# Mutating an antibody Fv against a Marinobacter core-binding domain protein

A surface crowded with charged and polar side chains poses a chemical problem: a binder must make up for the water it displaces while accommodating acids and bases that lie close together. The site on this target, a core-binding (CB) domain-containing protein from Marinobacter, presented such a mixture across helices and loops.

Target sequence: MSKSPFLQSVRTEIRTKQYSYRTEKTYLYWVRQFILFNDKKHPEVMGNREIERFLNHLAVNRGVSPATQNQALCAIIFLYKNVLKREIENLHYKMSKTPRRILFATLLPPSY

Starting Fv: VH: QVQLVQSGAEVKKPGASVKVSCKASGYTFTKHYMNWVRQAPGQGLEWMGEIGPRNGVTYYDEKFQGRVTMTRDTSISTAYMELSRLRSDDTAVYYCARLSDELYQSLDYWGQGTTVTVSS VL: DIQMTQSPSFLSASVGDRVTITCRASQSIDLGLAWYQQKPEKAPKRLIYKASTLSSGVPSRFSGSGSGTEFTLTISSLQPEDFATYYCQQDKHSPLTFGQGTKLEIK

Computed backbone of the complex, before any changes:
Amino acid sequence: MSKSPFLQSVRTEIRTKQYSYRTEKTYLYWVRQFILFNDKKHPEVMGNREIERFLNHLAVNRGVSPATQNQALCAIIFLYKNVLKREIENLHYKMSKTPRRILFATLLPPSY
Amino acid sequence: QVQLVQSGAEVKKPGASVKVSCKASGYTFTKHYMNWVRQAPGQGLEWMGEIGPRNGVTYYDEKFQGRVTMTRDTSISTAYMELSRLRSDDTAVYYCARLSDELYQSLDYWGQGTTVTVSS
Amino acid sequence: DIQMTQSPSFLSASVGDRVTITCRASQSIDLGLAWYQQKPEKAPKRLIYKASTLSSGVPSRFSGSGSGTEFTLTISSLQPEDFATYYCQQDKHSPLTFGQGTKLEIK
């Protein structure tokens, strides 16, 4: 991670927004998982289809909670909006079921 | 020049499995997803799924989830699609097709197709 | 899933005619559309991607236009070798989806 210029740029943008260290770790985790899931494609050449596949995978194949899926979504939206300067709109994906009590971030940006 | 060469035609009975291969040449195999598309006789094109060549991660259409397995062997630049529990309506031509390495992603090169016939 | 609807389903035309095939997406796909040509007993061949970009080696009589939900494929002067079935395909959303096809017959 520390050797990737792109992931370093993501970390820099998170710190510029003065997000917590916990948010930094969480966002970098999801950005890395998103890239690895998509065969190490650079996010600049990815779009709705890659994001939708990843979110669907989290819901269907990994069975993550709705809160966890939302956390991944927030990280990805931050990546595109703040790092890549590209808005992602009209995402079509499967919402996770609510299998257990697990409390994570909502669709909103993490609180301070 | 990019070329995708598929394995030969197969005749199967209902309940069996089929595994189709797709050998790629003329490009860096690990730079492009491989997709599988089928076409029943007289019908249109039906996307089945795709596989990332480096990590082997797959994404399947819901219709085939649980019956299809896509794999690849990077050492011989070959992708595979296996469909299990065959039914007569699985009779089709099965194509491998390379996904372009662009933001707008389309199937820029196709294999010649493999006819799979499922009959009693 | 994004539904792709082509019209017409069948088309008969003469050599030299200008032919237009349309493709409609159930929701906006921006420029995320490709066109394929499939001749009998052959694999599909990509003609156009990104709505209007011509693939390498495709004759200039083929062109594509449109964005959002409505797209067209135009053949400006139909040739005998253009007898084929034409498919549109969207690549904006998962999963990839195809139109039902337009069969073009040459008189």
């Amino acid at each position: 991670m520390s050797k990737s210029p792109f992931l370093q740029s993501v970390r820099t943008e998170i710190r510029t927004k003065q997000y917590s260290y916990r948010t930094e770790k969480t966002y970098l985790y999801w950005v890395r998982q998103f890239i690895l899931f998509n065969d190490k494609k650079h996010p600049e050449v990815m779009g709705n289809r890659e994001i939708e596949r990843f979110l669907n995978h989290l819901a269907v194949n990994r069975g993550v909670s709705p809160a966890t899926q939302n956390q991944a979504l927030c990280a990805i939206i931050f990546l595109y909006k703040n790092v890549l300067k590209r808005e992602i709109e009209n995402l079509h994906y499967k919402m996770s079921k609510t299998p257990r009590r697990i409390l994570f971030a909502t669709l909103l940006p993490p609180s301070y | 020049q990019v070329q995708l060469v598929q394995s030969g035609a197969e005749v199967k009975k209902p309940g069996a499995s089929v595994k189709v291969s797709c050998k790629a040449s003329g490009y860096t195999f690990t730079k492009h997803y491989m997709n599988w598309v089928r076409q029943a006789p007289g019908q249109g094109l039906e996307w089945m799924g795709e596989i990332g060549p480096r990590n082997g991660v797959t994404y399947y259409d819901e219709k085939f989830q649980g019956r299809v397995t896509m794999t690849r062997d990077t050492s011989i630049s070959t992708a595979y699609m296996e469909l299990s529990r065959l039914r007569s309506d699985d009779t089709a031509v099965y194509y491998c097709a390379r996904l372009s390495d662009e933001l707008y992603q389309s199937l820029d090169y196709w294999g010649q197709g493999t006819t799979v016939t499922v009959s009693s | 899933d994004i539904q792709m609807t082509q019209s017409p389903s069948f088309l008969s035309a003469s050599v030299g005619d200008r032919v237009t095939i349309t493709c409609r997406a159930s929701q906006s796909i921006d420029l995320g559309l490709a066109w394929y040509q499939q001749k009998p007993e052959k694999a599909p061949k990509r003609l156009i991607y990104k709505a209007s970009t011509l693939s390498s080696g495709v004759p200039s009589r083929f062109s594509g236009s449109g964005s959002g939900t409505e797209f067209t494929l135009t053949i400006s002067s139909l040739q005998p070798e253009d007898f084929a079935t034409y498919y549109c395909q969207q690549d904006k959303h998962s999963p990839l989806t195809f139109g039902q096809g337009t069969k073009l017959e040459i008189k």

All structures and outcomes described here were predicted by computation, and none was checked in the laboratory. HC and LC mark the binder's heavy and light chains, and residues without either prefix belong to the target. Numbering is sequential along each chain. Each round began from the best design so far.

## Round 1: LC K92T

LC K92T, in CDR-L3, left predicted affinity about the same. Threonine lost the lysine's hydrogen bond to target Asn48 but kept the packing there and the backbone bond to Arg49, suggesting that the lysine's amine was dispensable. The mutation was not kept.

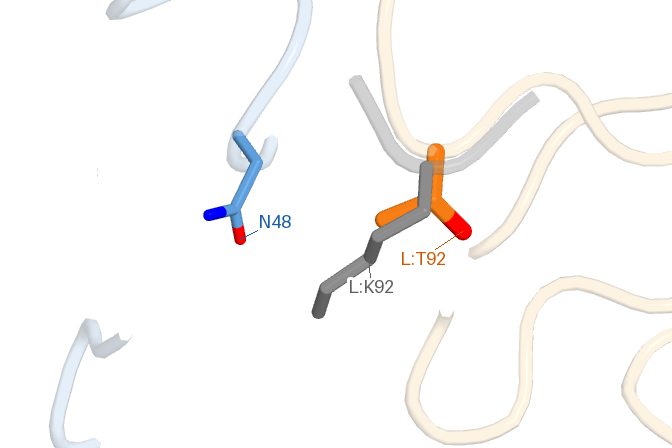
LC K92T is shown beside target Asn48, with the old side chain in gray, the new in orange and the target in blue. These views use one predicted model apiece and draw its polar contacts as dashes; the text follows the consensus of the predictions, so the two can differ.

## Round 2: HC Y33V

HC Y33V, in CDR-H1, was predicted to weaken binding and was dropped. Tyrosine had rested against target Asn38, Asp39 and Arg53. Valine, probably too short to reach them, made no consistent contact.

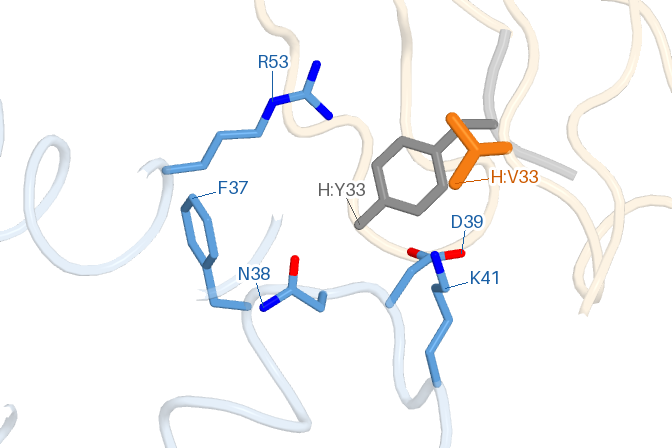
HC Y33V is shown with target Asn38, Asp39 and Arg53.

## Round 3: HC N55S and LC K92Q

Together, HC N55S and LC K92Q were expected neither to help nor to hurt, and both were set aside. In CDR-H2, serine traded hydrogen bonds to the backbone of target Leu36 and Phe37 for one to Asp39. The glutamine kept the backbone bond to Arg49 but lost contact with Asn48.

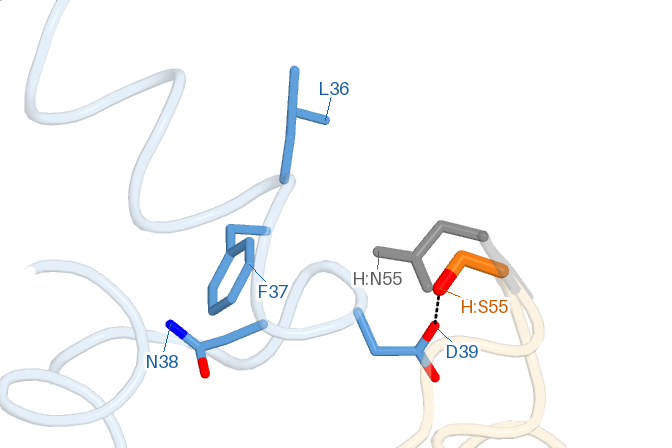
HC N55S appears alongside target Leu36, Phe37 and Asp39.

## Round 4: HC L103G

HC L103G, in CDR-H3, was predicted to destabilize the complex severely and was rejected. Leucine had covered target Val45 and Met46, and the variant could not be placed reliably. Glycine probably gave up that nonpolar contact and may also have loosened the loop.

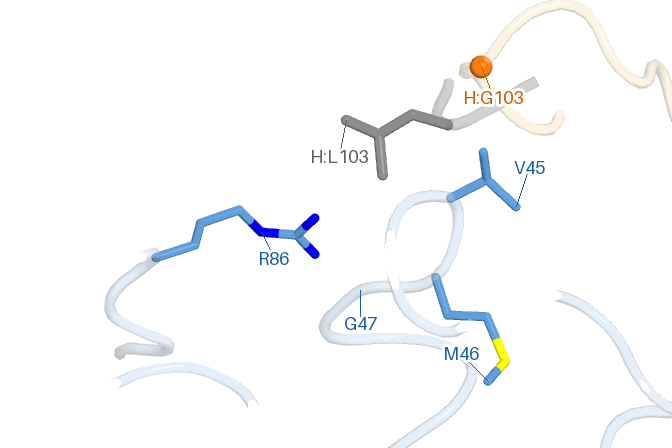
HC L103G is overlaid on the earlier pose near target Val45, Met46 and Arg86.

## Round 5: HC Q105R and LC H93Q

Predicted affinity was far lower with HC Q105R and LC H93Q, so neither was kept. In CDR-H3, HC Gln105 had hydrogen-bonded to target Arg49 and Glu50; in CDR-L3, LC His93 had contacted Asn48, Glu52 and His92. No dependable binding geometry emerged. Repulsion between the new arginine and Arg49 was plausible, but either mutation could have been responsible.

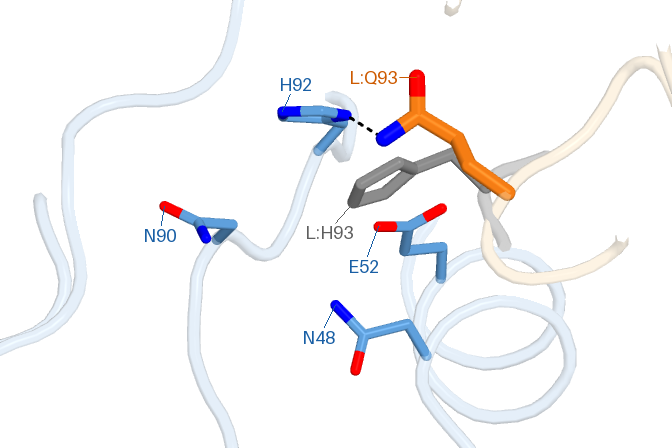
LC H93Q is shown with target Asn48, Glu52 and His92.

## Round 6: HC E50Q and HC Q105Y

The pairing of HC E50Q with HC Q105Y was expected to hurt greatly and was discarded. It removed the CDR-H2 charge that had formed salt bridges with target Arg49 and Arg53, and put a bulky ring in place of a hydrogen-bonding amide. The resulting pose was uncertain, and the two effects could not be separated.

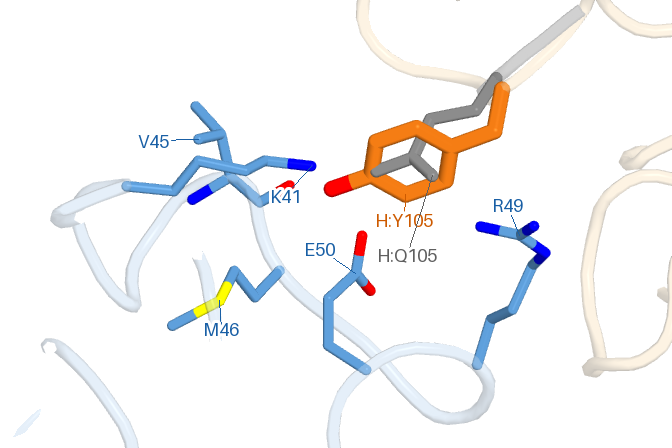
HC Q105Y is superimposed on the earlier pose near target Lys41, Arg49 and Glu50.

## Round 7: HC T30H and HC Q105F

HC T30H with HC Q105F was predicted to weaken binding sharply, and neither advanced. The complex had no well-defined pose. Because HC Thr30, in CDR-H1, had only grazed target Asp39, losing the glutamine's hydrogen bonds seemed the likelier cause, though the round did not isolate it.

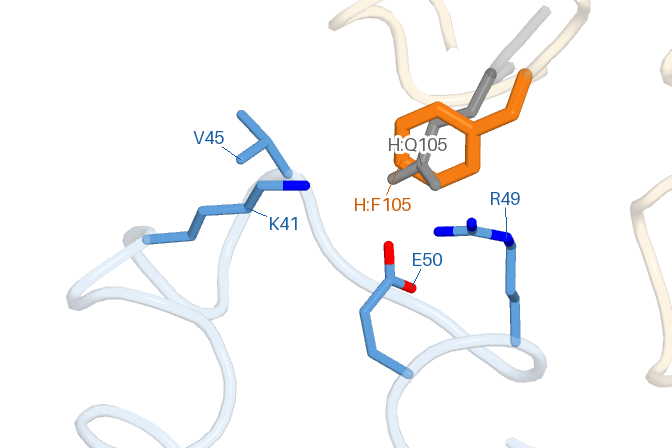
HC Q105F appears with target Lys41, Val45, Arg49 and Glu50.

## Round 8: HC Y33E

HC Y33E lowered predicted affinity and was dropped. Glutamate formed a salt bridge with target Lys41 but gave up the ring's packing against Asn38, Asp39 and Arg53. The ion pair apparently did not repay that loss.

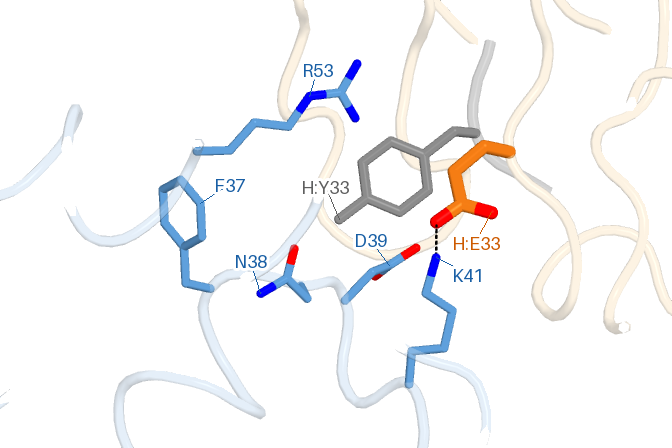
HC Y33E is shown among target Asn38, Asp39, Lys41 and Arg53.

## Round 9: HC G52I

HC G52I, in CDR-H2, was predicted to destabilize the complex greatly and was rejected. Glycine had made only marginal contact with target Asp39, and the variant's placement was unresolved. A branched side chain may have crowded the target or distorted the loop.

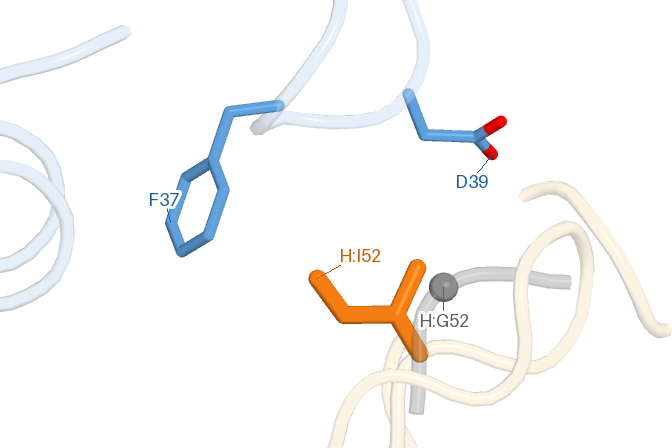
HC G52I is drawn near target Phe37 and Asp39.

## Round 10: LC L96Y

With LC L96Y, in CDR-L3, predicted affinity was much lower, so leucine stayed. It had lain against target Arg49, whereas tyrosine yielded no trustworthy pose. The larger side chain may not have fitted there.

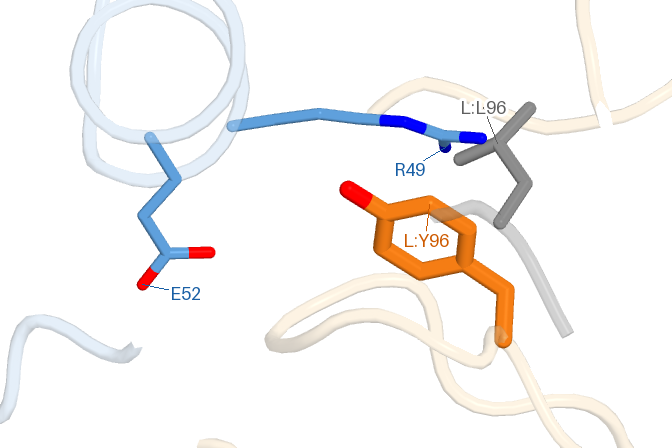
LC L96Y is shown with target Arg49 and Glu52.

## Round 11: LC L96H

LC L96H made little difference to predicted affinity and was not adopted. Like leucine, histidine packed against target Arg49. Tolerance of this smaller ring suggested that size had been tyrosine's problem.

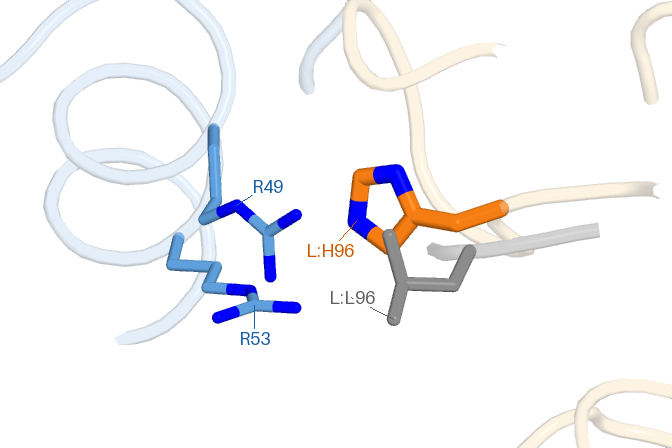
LC L96H appears beside target Arg49 and Arg53.

## Round 12: HC N55T

HC N55T was predicted to strengthen binding greatly and gave a new best design so far. Threonine kept the backbone hydrogen bond to target Asp39 and added one from its hydroxyl, giving up asparagine's bonds to the Leu36 and Phe37 backbone. Nearby, HC Val57 switched from Phe37 to Asp39, and HC Tyr59 gained contact with Phe37.

Serine had made the same Asp39 bonds in round 3 without a net gain, so these alone did not explain the result. Threonine's methyl group may have helped to order the loop, or LC K92Q may have masked a benefit from serine.

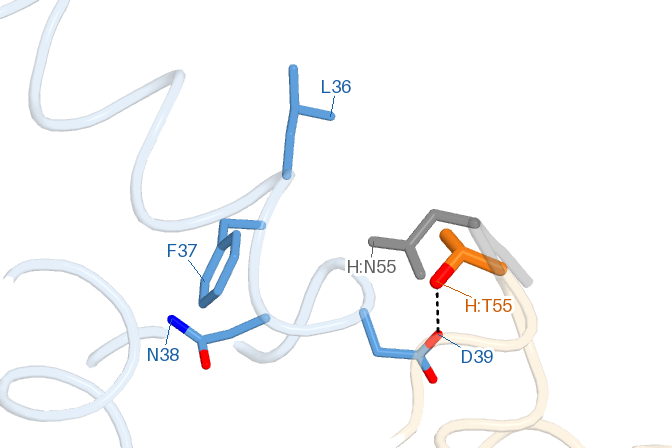
HC N55T is shown with target Leu36, Phe37 and Asp39.

## Round 13: HC R54L and LC H93Y

HC R54L and LC H93Y were jointly expected to help, and both were carried forward. In CDR-H2, leucine lost arginine's hydrogen bond to the backbone of target Asp39, kept its own backbone bond to that residue and extended its packing to Lys40. Tyrosine exchanged histidine's hydrogen bond to Glu52 for one to the Asn90 backbone, and lay against Glu52 as well as Asn48 and His92. Broader packing at either position could have accounted for the gain.

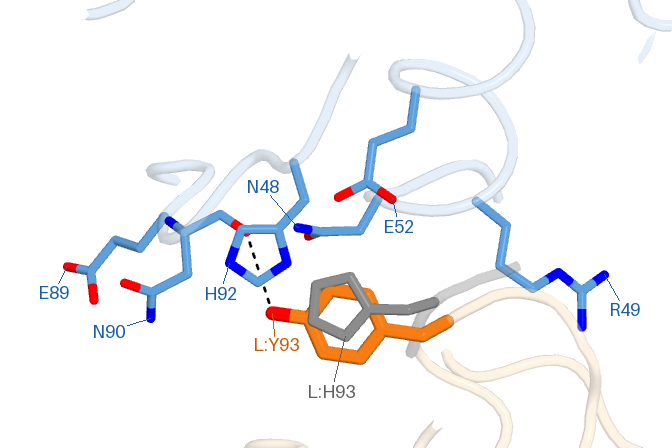
LC H93Y is drawn among target Asn48, Glu52, Asn90 and His92.

## Round 14: HC Y33Q

Predicted affinity was lower after HC Y33Q, which was not kept. By this stage, tyrosine hydrogen-bonded to the backbone of target Asn38 and packed against Asp39 and Lys41. Glutamine offered only a hydrogen bond to Lys41. As with valine and glutamate, the missing ring was the likely cost.

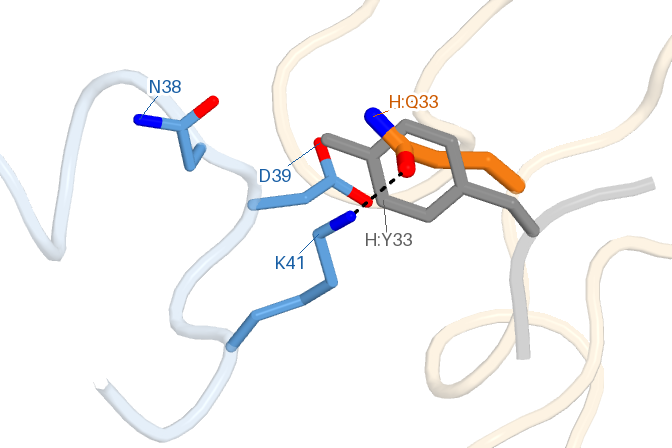
HC Y33Q appears with target Asn38, Asp39 and Lys41.

## Round 15: HC Q105I

HC Q105I was predicted to weaken binding severely and was rejected. In the best design so far, glutamine hydrogen-bonded to target Lys41 and rested on Val45; isoleucine touched only Arg49. This single mutation suggested a need for a slender, neutral, polar side chain, consistent with the earlier paired mutations to arginine, tyrosine and phenylalanine.

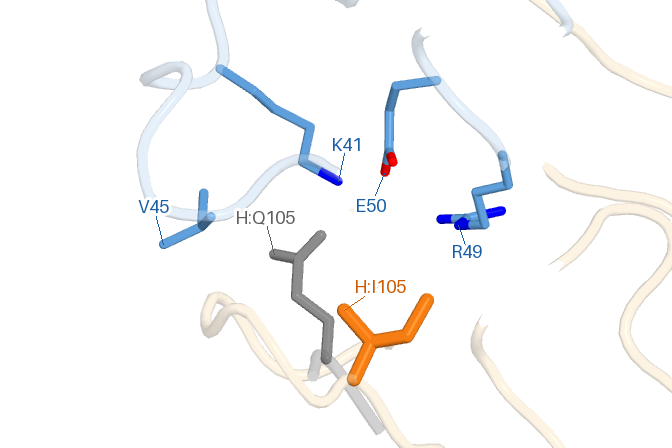
HC Q105I is shown near target Lys41, Val45 and Arg49.

## Round 16: LC S94D

LC S94D, in CDR-L3, was predicted to stabilize the complex and was retained. Serine had packed against target Arg49 and hydrogen-bonded to Arg53. Aspartate kept the packing and formed salt bridges with both arginines, apparently outweighing the loss of the backbone bond between LC Lys92 and Arg49.

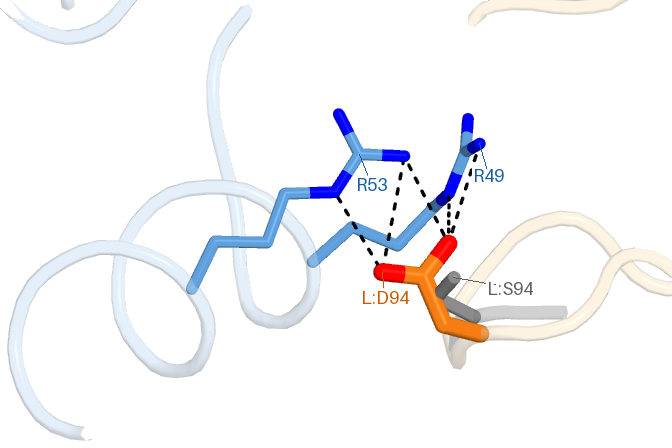
LC S94D is drawn with target Arg49 and Arg53.

## The design with HC R54L, HC N55T, LC H93Y and LC S94D

The best design overall carried these four mutations. Its interface was modelled with confidence, and its predicted affinity was far higher than that of the starting Fv.

Final Fv: VH: QVQLVQSGAEVKKPGASVKVSCKASGYTFTKHYMNWVRQAPGQGLEWMGEIGPLTGVTYYDEKFQGRVTMTRDTSISTAYMELSRLRSDDTAVYYCARLSDELYQSLDYWGQGTTVTVSS VL: DIQMTQSPSFLSASVGDRVTITCRASQSIDLGLAWYQQKPEKAPKRLIYKASTLSSGVPSRFSGSGSGTEFTLTISSLQPEDFATYYCQQDKYDPLTFGQGTKLEIK

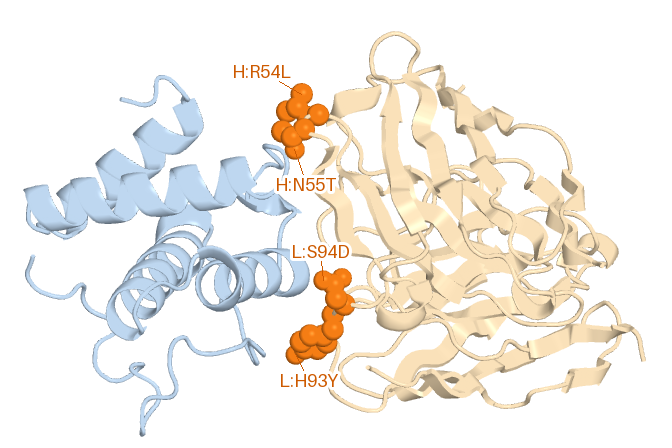
The whole final complex is shown with the target in pale blue, the binder in pale orange and the mutated side chains as orange spheres.

## What this target wants from a binder

The predictions favored acidic side chains at HC 50 and LC 94, facing target Arg49 and Arg53, although only the latter was tested alone. Around Asp39, they favored threonine's hydroxyl and methyl at HC 55 and tyrosine's ring at HC 33. Near Val45, they favored a nonpolar leucine at HC 103 and a neutral glutamine at HC 105 able to hydrogen-bond to Lys41. The broader packing of HC Leu54 and LC Tyr93 was supported only as a pair.

The predictions argued against trading the HC 33 ring for a smaller side chain, even one that gained a salt bridge, and against stripping HC 103 or making HC 105 hydrophobic. They also disfavored added bulk at HC 52 and a side chain as large as tyrosine at LC 96.